Varying a nanobody against an archaeal MJ1316 domain

The target is the MJ1316 RNA cyclic group end recognition domain-containing protein from Archaea.

Target sequence: MRTSHRLLLRFYHDPGYDFSRIEVEYVDRGAPGDRSTVRGDRVVALDAQYLEVDAGTHVACIPYHRVRRILYDGETRWQYGDQPGDAGEA

Starting nanobody, numbered sequentially along the chain: EVQLVESGGRLVRTGGSLRLSCAASGSISSINSIGWFRQAPGKEREVVALIFSSNGNTWHADFVKGRFTISRDNAKNTVYLQMNSLKPEDTAVYYCAAARRYTNKSYWGQGTQVTVSS

The two are predicted to dock like this:
């Protein structure tokens, strides 16, 4: 089970959370440090295998296995390697 | 707007089976995901299973894999949750929920009580 995916699904559907306060850090080859961050207000939708983000000229897909950290209001709520088996090491 | 109406929740015995239904109506063409959440007394709501409209793929939480199956009848705009091998820890109010693209808006049904007796 991929905890990052489950957490995003909860934040996205649960009215007790404001998804626009989410930040998702993911592997992005070519970016500084091979990492990029997308804010929740740029996320168009969550799908079974990836999240869709507004990249300005197109909708980009970020597979959940590339997600490394999820923040809410600037505080880390999940991070790759936080729990044994949680990070989706395949 | 979107209306979601659940049905089928009731008391069943451990090991039993039950099928929940969620009828969707209204402006349903823009819904990206639809499925089931549950909330047991004193616990936070948790996602059980979802169907994603873009490709029809399904997602099930690990705690229900092999026991629960989400499915959809497109002609009736109805989503089902087939629940087999029920356990007392499955006791909860089950909610149908849906999310729309490009917004943070979600839609929820009234909930249907499932009680699994030992």
């Amino acid at each position: 089970m991929r905890t990052s995916h489950r957490l995003l699904l909860r934040f996205y559907h649960d009215p007790g959370y404001d998804f626009s306060r989410i930040e998702v850090e993911y592997v992005d080859r070519g970016a500084p440090g091979d990492r990029s961050t997308v804010r929740g207000d740029r996320v168009v939708a969550l799908d079974a295998q990836y999240l869709e983000v507004d990249a300005g000229t197109h909708v980009a897909c970020i597979p959940y296995h590339r997600v490394r950290r999820i923040l809410y209001d600037g505080e880390t709520r999940w991070q790759y390697g936080d729990q044994p088996g949680d990070a989706g090491e395949a | 707007e979107v209306q979601l109406v659940e049905s089928g929740g009731r008391l069943v015995r451990t090991g039993g089976s039950l099928r929940l239904s969620c009828a969707a109506s209204g402006s349903i063409s823009s819904i990206n995901s639809i499925g089931w959440f549950r909330q047991a007394p004193g616990k936070e709501r948790e996602v059980v299973a979802l169907i994603f409209s873009s490709n029809g793929n399904t997602w099930h939480a690990d705690f229900v894999k092999g026991r629960f199956t989400i499915s959809r009848d497109n002609a009736k705009n109805t989503v089902y949750l087939q629940m087999n091998s029920l356990k007392p820890e499955d006791t909860a109010v089950y909610y149908c929920a849906a999310a729309r693209r490009y917004t943070n808006k979600s839609y929820w049904g009234q909930g249907t009580q499932v009680t699994v007796s030992s």

All structures and outcomes here are computed predictions, unconfirmed by experiment.

Problem: With the starting nanobody as the template, what does tryptophan in place of Arg100 in CDR3 do?

Solution: Predicted binding is weaker. Arg100 hydrogen-bonds to target Tyr12 through its backbone, and with tryptophan the model cannot place the binder reliably. Tryptophan could make the same backbone bond, so this contact does not explain the loss.

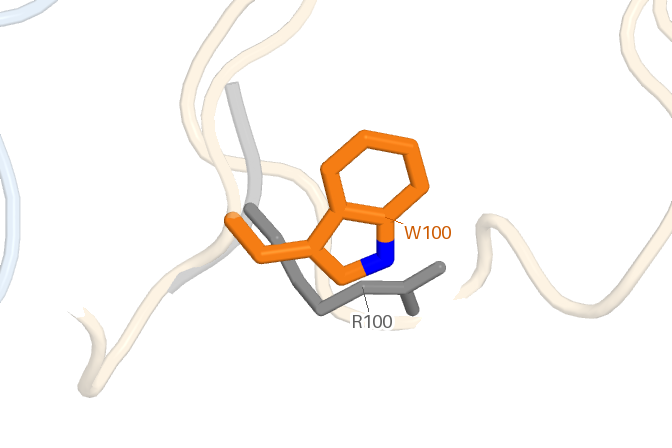
Tryptophan (orange) in place of binder Arg100 (gray), with no target residue (blue in other views) near enough to draw. Each close-up shows one of several predicted models, with close polar atoms joined by dashes; some don't hold up in repeat predictions, and the text doesn't count them.

Problem: How does glutamate in place of Ser54 in CDR2 fare?

Solution: The design comes out level in the prediction, and serine stays. A hydrogen bond to target Asp47 gives way to one with target Tyr50. The new negative charge also sits near the target's Asp47 and Glu52, which may cancel any benefit.

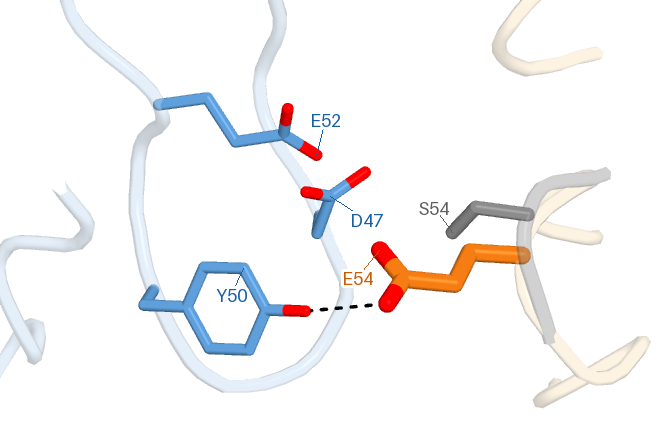
Glutamate in place of binder Ser54, with target Asp47, Tyr50 and Glu52.

Problem: What happens with leucine in place of Arg101 in CDR3?

Solution: This is a poorer predicted binder. Arginine lies against target Ala45 and forms a salt bridge with target Glu52, while the leucine design has no dependable placement. Losing the charge pair is a likely cause.

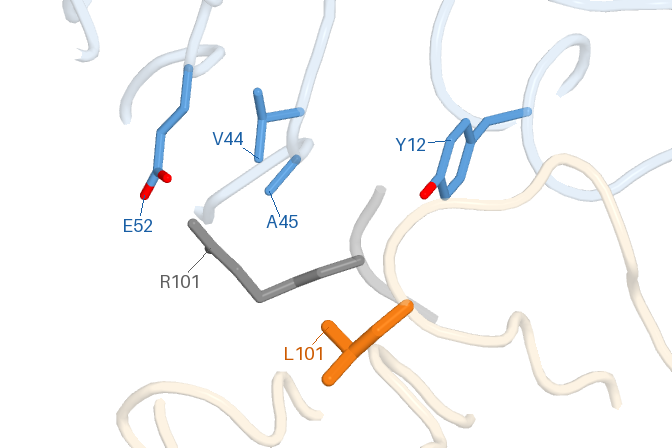
Leucine in place of binder Arg101, with target Tyr12, Val44, Ala45 and Glu52.

Problem: What about tyrosine in place of Ser106 in CDR3?

Solution: The design is less likely to bind, by the model. Serine touches target His13 and hydrogen-bonds to its backbone. With tyrosine the docking becomes uncertain, perhaps because a rigid ring fits badly against this stretch of backbone.

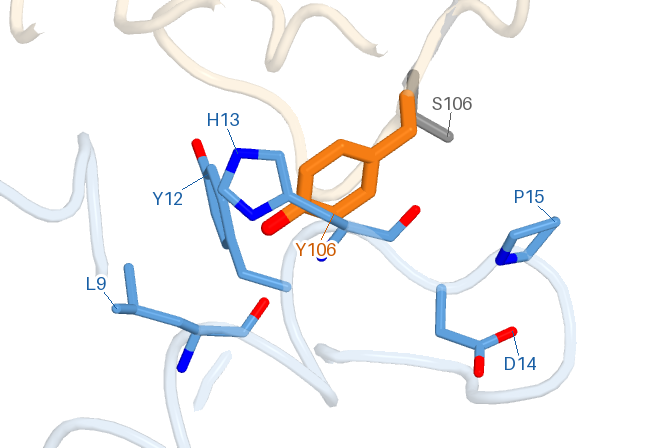
Tyrosine in place of binder Ser106, overlaid on the template's pose, with target Tyr12, His13, Asp14 and Pro15.

Problem: What is the effect of leucine in place of Phe52 in CDR2?

Solution: Predicted binding is about the same, and the template keeps phenylalanine. The ring touches target Leu9, Leu46, Asp47 and Ala48, whereas leucine reaches only Ala48. Binder Glu44 and Trp59 also lose some packing. Possibly in compensation, binder Asn32 settles against target Tyr12 and Leu46, and binder Arg101 gains a salt bridge with target Asp47.

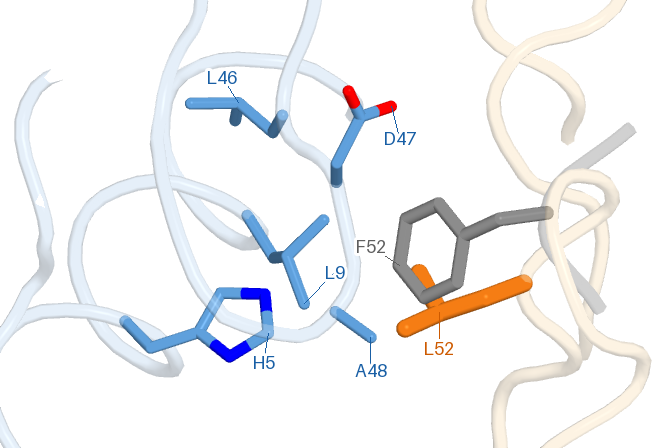
Leucine in place of binder Phe52, with target Leu9, Leu46, Asp47 and Ala48.

Problem: How does lysine in place of the binder's Phe52 compare?

Solution: It comes out behind in the prediction. The ring's contacts give way to an unresolved interface. The target's Leu9 and Leu46 form a greasy surface, where burying a charge is probably costly.

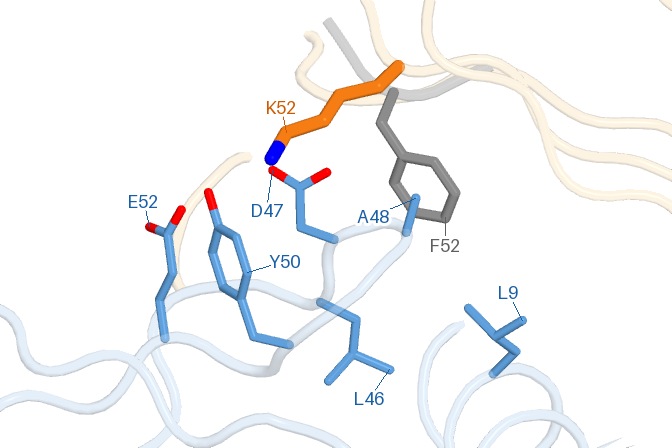
Lysine in place of binder Phe52, overlaid on the template's pose, with target Leu9, Leu46, Asp47 and Ala48.

Problem: What does threonine in place of Ala99 in CDR3 do?

Solution: The edit is expected to reduce affinity. Alanine's methyl group nestles against target Tyr12 and His13, and the threonine design finds no convincing fit. There may be too little room for a branched side chain.

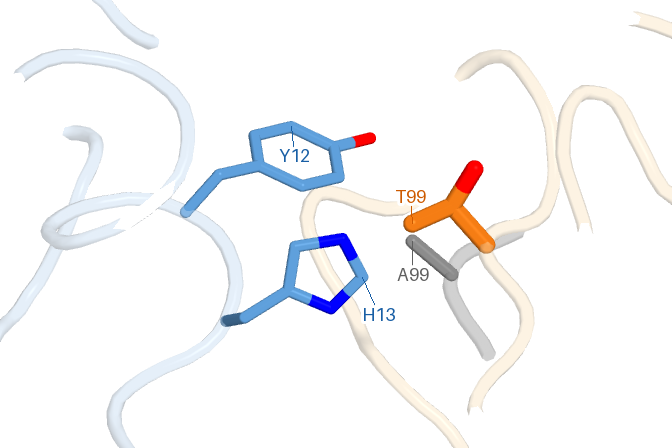
Threonine in place of binder Ala99, with target Tyr12 and His13.

Problem: What follows from tryptophan in place of Thr58 in CDR2?

Solution: The prediction is essentially unchanged, so threonine remains. It only grazes target Ala48, and tryptophan makes no lasting contact, which suggests a peripheral position. Binder Glu44 and Trp59 lose some packing against the target at no evident cost.

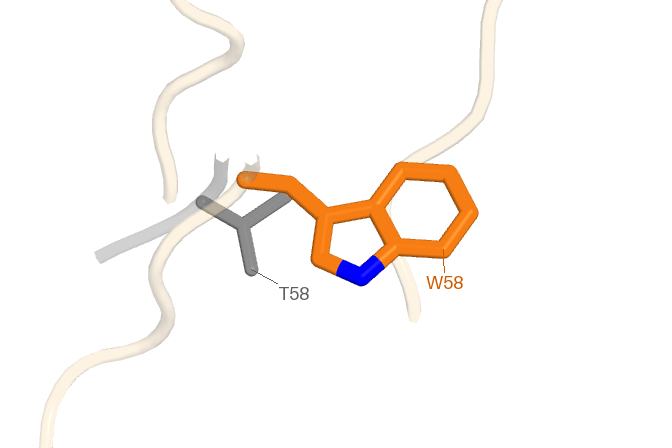
Tryptophan in place of binder Thr58, with no target residue near enough to draw.

Problem: What happens with arginine in place of the binder's Phe52?

Solution: Predicted binding is weaker. As with lysine, no trustworthy arrangement replaces the ring's contacts. Since leucine is tolerated, the position seems to need a nonpolar side chain, even with the target's acidic Asp47 nearby.

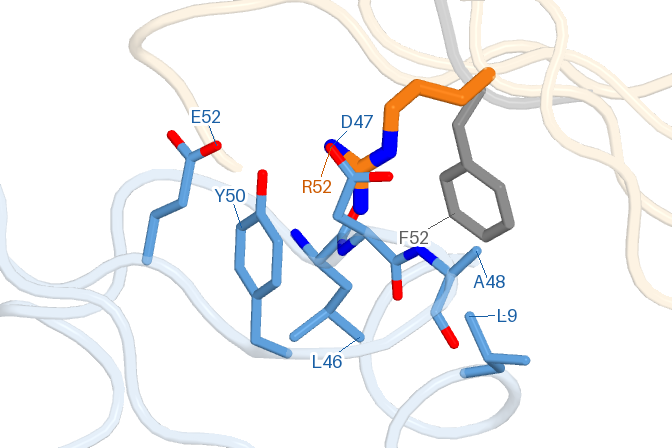
Arginine in place of binder Phe52, overlaid on the template's pose, with target Leu9, Leu46, Asp47 and Ala48.

Problem: How does arginine in place of the binder's Ser106 fare?

Solution: The design is a far better predicted binder and becomes the template. Where serine bonds to the backbone of target His13, arginine hydrogen-bonds to the backbone of target Phe11, Tyr12, Asp14 and Tyr17 while resting against Tyr12 and His13. Binder Phe37 and Arg45 add contacts with target Arg10, and binder Trp108 with target Asp14.

A target helix ends here, and such ends typically expose carbonyl oxygens. Arginine's flexible stalk and positive, hydrogen-donating tip probably cap them in a way that neither serine nor tyrosine can.

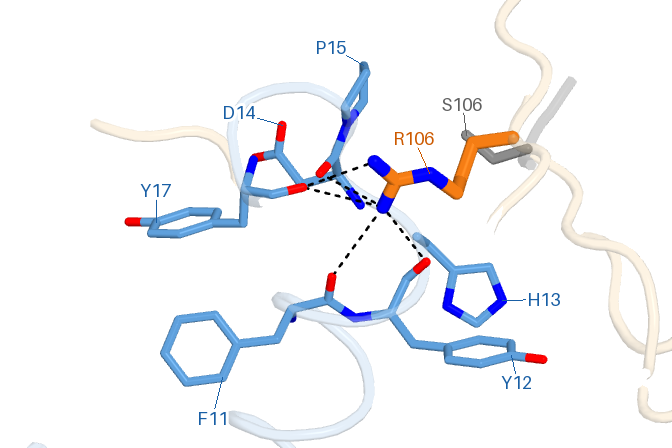
Arginine in place of binder Ser106, with target Phe11, Tyr12, His13, Asp14, Pro15 and Tyr17.

Problem: What about tryptophan in place of Leu50 in CDR2?

Solution: This design comes out far behind in the prediction. Leucine fits against target Leu9 and His13, but with tryptophan the model cannot settle on a complex. The double ring is probably too bulky for the space.

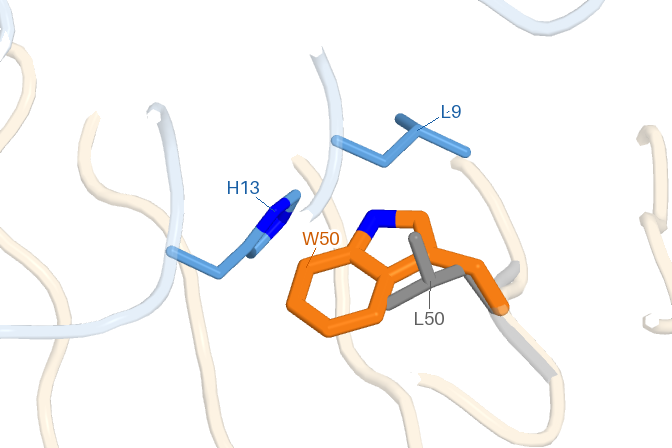
Tryptophan in place of binder Leu50, overlaid on the template's pose, with target Leu9 and His13.

Problem: What is the effect of leucine in place of Ile31 in CDR1?

Solution: Predicted binding is stronger, and the edit joins the template. Neither side chain touches the target consistently, and binder Arg45 loses its backbone hydrogen bond to target Arg10. The contacts do not account for the gain.

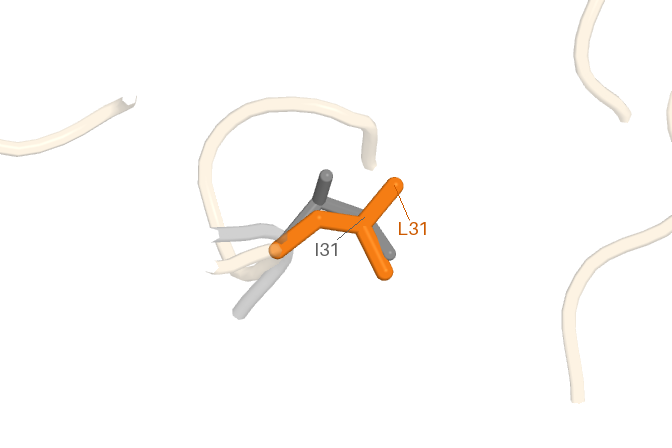
Leucine in place of binder Ile31, with no target residue near enough to draw.

Problem: What does histidine in place of Asn104 in CDR3 do?

Solution: The edit is expected to enhance affinity and is carried forward. Asparagine merely brushes target Phe19. Histidine lies against target Tyr12 and Phe19 and hydrogen-bonds to the backbone of target Val43. A polar ring seems to suit these aromatic neighbors, enough to outweigh binder Asn32 losing contact with target Ala45 and binder Arg106 losing its bond to target Asp14.

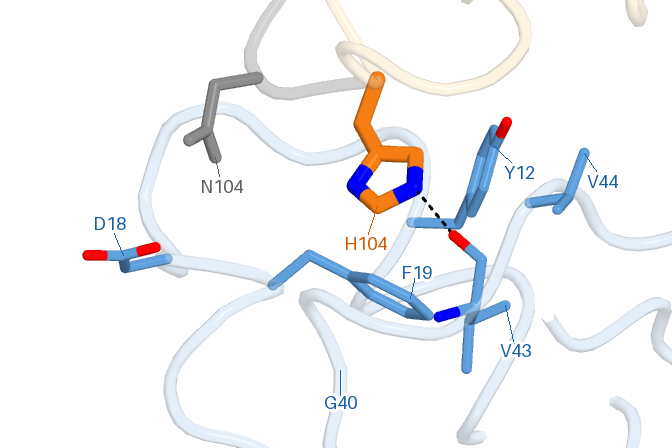
Histidine in place of binder Asn104, with target Tyr12, Phe19 and Val43.

Problem: How does serine in place of the binder's Arg106 compare with this template?

Solution: The design is much less likely to bind, by the model. Serine still touches target His13, but the bonds to the backbone of target Phe11, Tyr12 and Tyr17 disappear, along with the contact to Pro15. This supports the idea that arginine anchors the helix end.

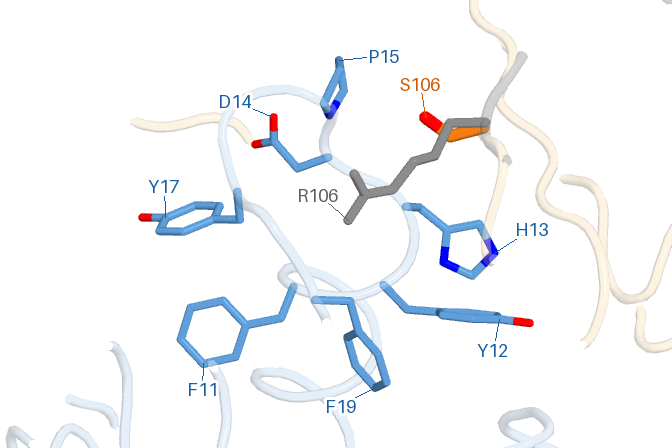
Serine in place of binder Arg106, with target Phe11, Tyr12, His13, Pro15 and Tyr17.

Problem: What follows from glycine in place of the binder's Arg106?

Solution: Predicted binding is far weaker. Lacking a side chain, glycine only skims target His13 and Pro15 and makes none of arginine's hydrogen bonds. Binder Arg45 also loses its salt bridge to target Asp14, and binder Trp59 its bond to target His5. New packing by binder Asn32 and Val47 evidently does not make up the difference.

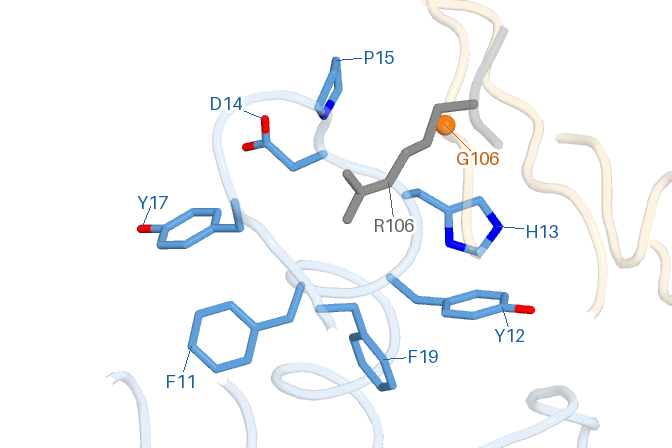
Glycine in place of binder Arg106, with target Phe11, Tyr12, His13, Pro15 and Tyr17.

Problem: What happens with histidine in place of Ala98 in CDR3?

Solution: The result is a much poorer predicted binder. Alanine makes only glancing contact with target His13, and the histidine design cannot be positioned with any certainty. A larger side chain may crowd His13 or disturb the base of the binder's loop.

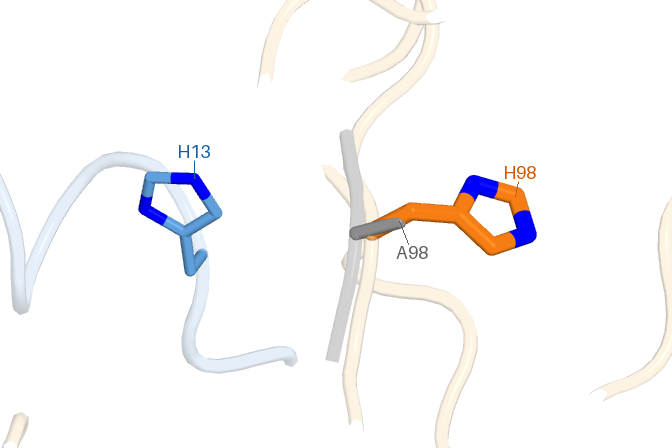
Histidine in place of binder Ala98, overlaid on the template's pose, with target His13.

Problem: What about threonine in place of the binder's Ser54?

Solution: The prediction is roughly a tie, and serine stays. Both side chains carry a hydroxyl and hydrogen-bond to target Asp47, so the extra methyl group appears to matter little.

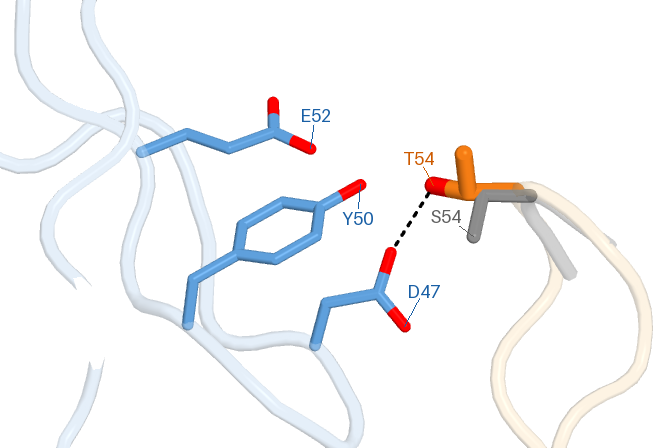
Threonine in place of binder Ser54, with target Asp47, Tyr50 and Glu52.

The best design overall carries leucine in place of Ile31, histidine in place of Asn104 and arginine in place of Ser106. It is a far better predicted binder than the start, and its interface is modelled with confidence.

Final sequence: EVQLVESGGRLVRTGGSLRLSCAASGSISSLNSIGWFRQAPGKEREVVALIFSSNGNTWHADFVKGRFTISRDNAKNTVYLQMNSLKPEDTAVYYCAAARRYTHKRYWGQGTQVTVSS

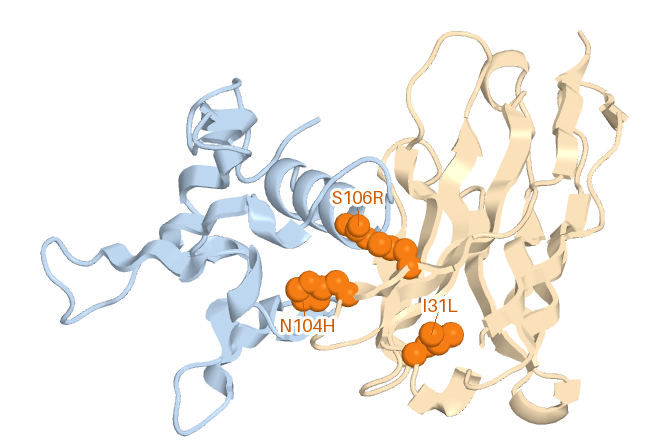
The final complex, with the target pale blue, the binder pale orange and binder Leu31, His104 and Arg106 as orange spheres.

The predictions favor a binder whose CDR3 grips the target's helix end around Tyr12 and His13. The clearest preference is for arginine at binder position 106, bonding to the target backbone. Histidine at 104 suits target Tyr12 and Phe19, and arginine at 101 pairs with target Glu52. In CDR2, the predictions favor leucine at 50 and a nonpolar side chain at 52, near target Leu9. Leucine at binder position 31 helps for reasons unclear, while 54 and 58 tolerate the edits tried. Binder Phe37, Glu44, Arg45, Trp59, Tyr102 and Trp108 also line the modelled interface, though no edit tests them.

What the predictions disfavor in the binder is extra bulk at 50, 98 or 99 beside target His13, a positive charge at 52, tryptophan at 100, leucine at 101, and serine, glycine or tyrosine at 106.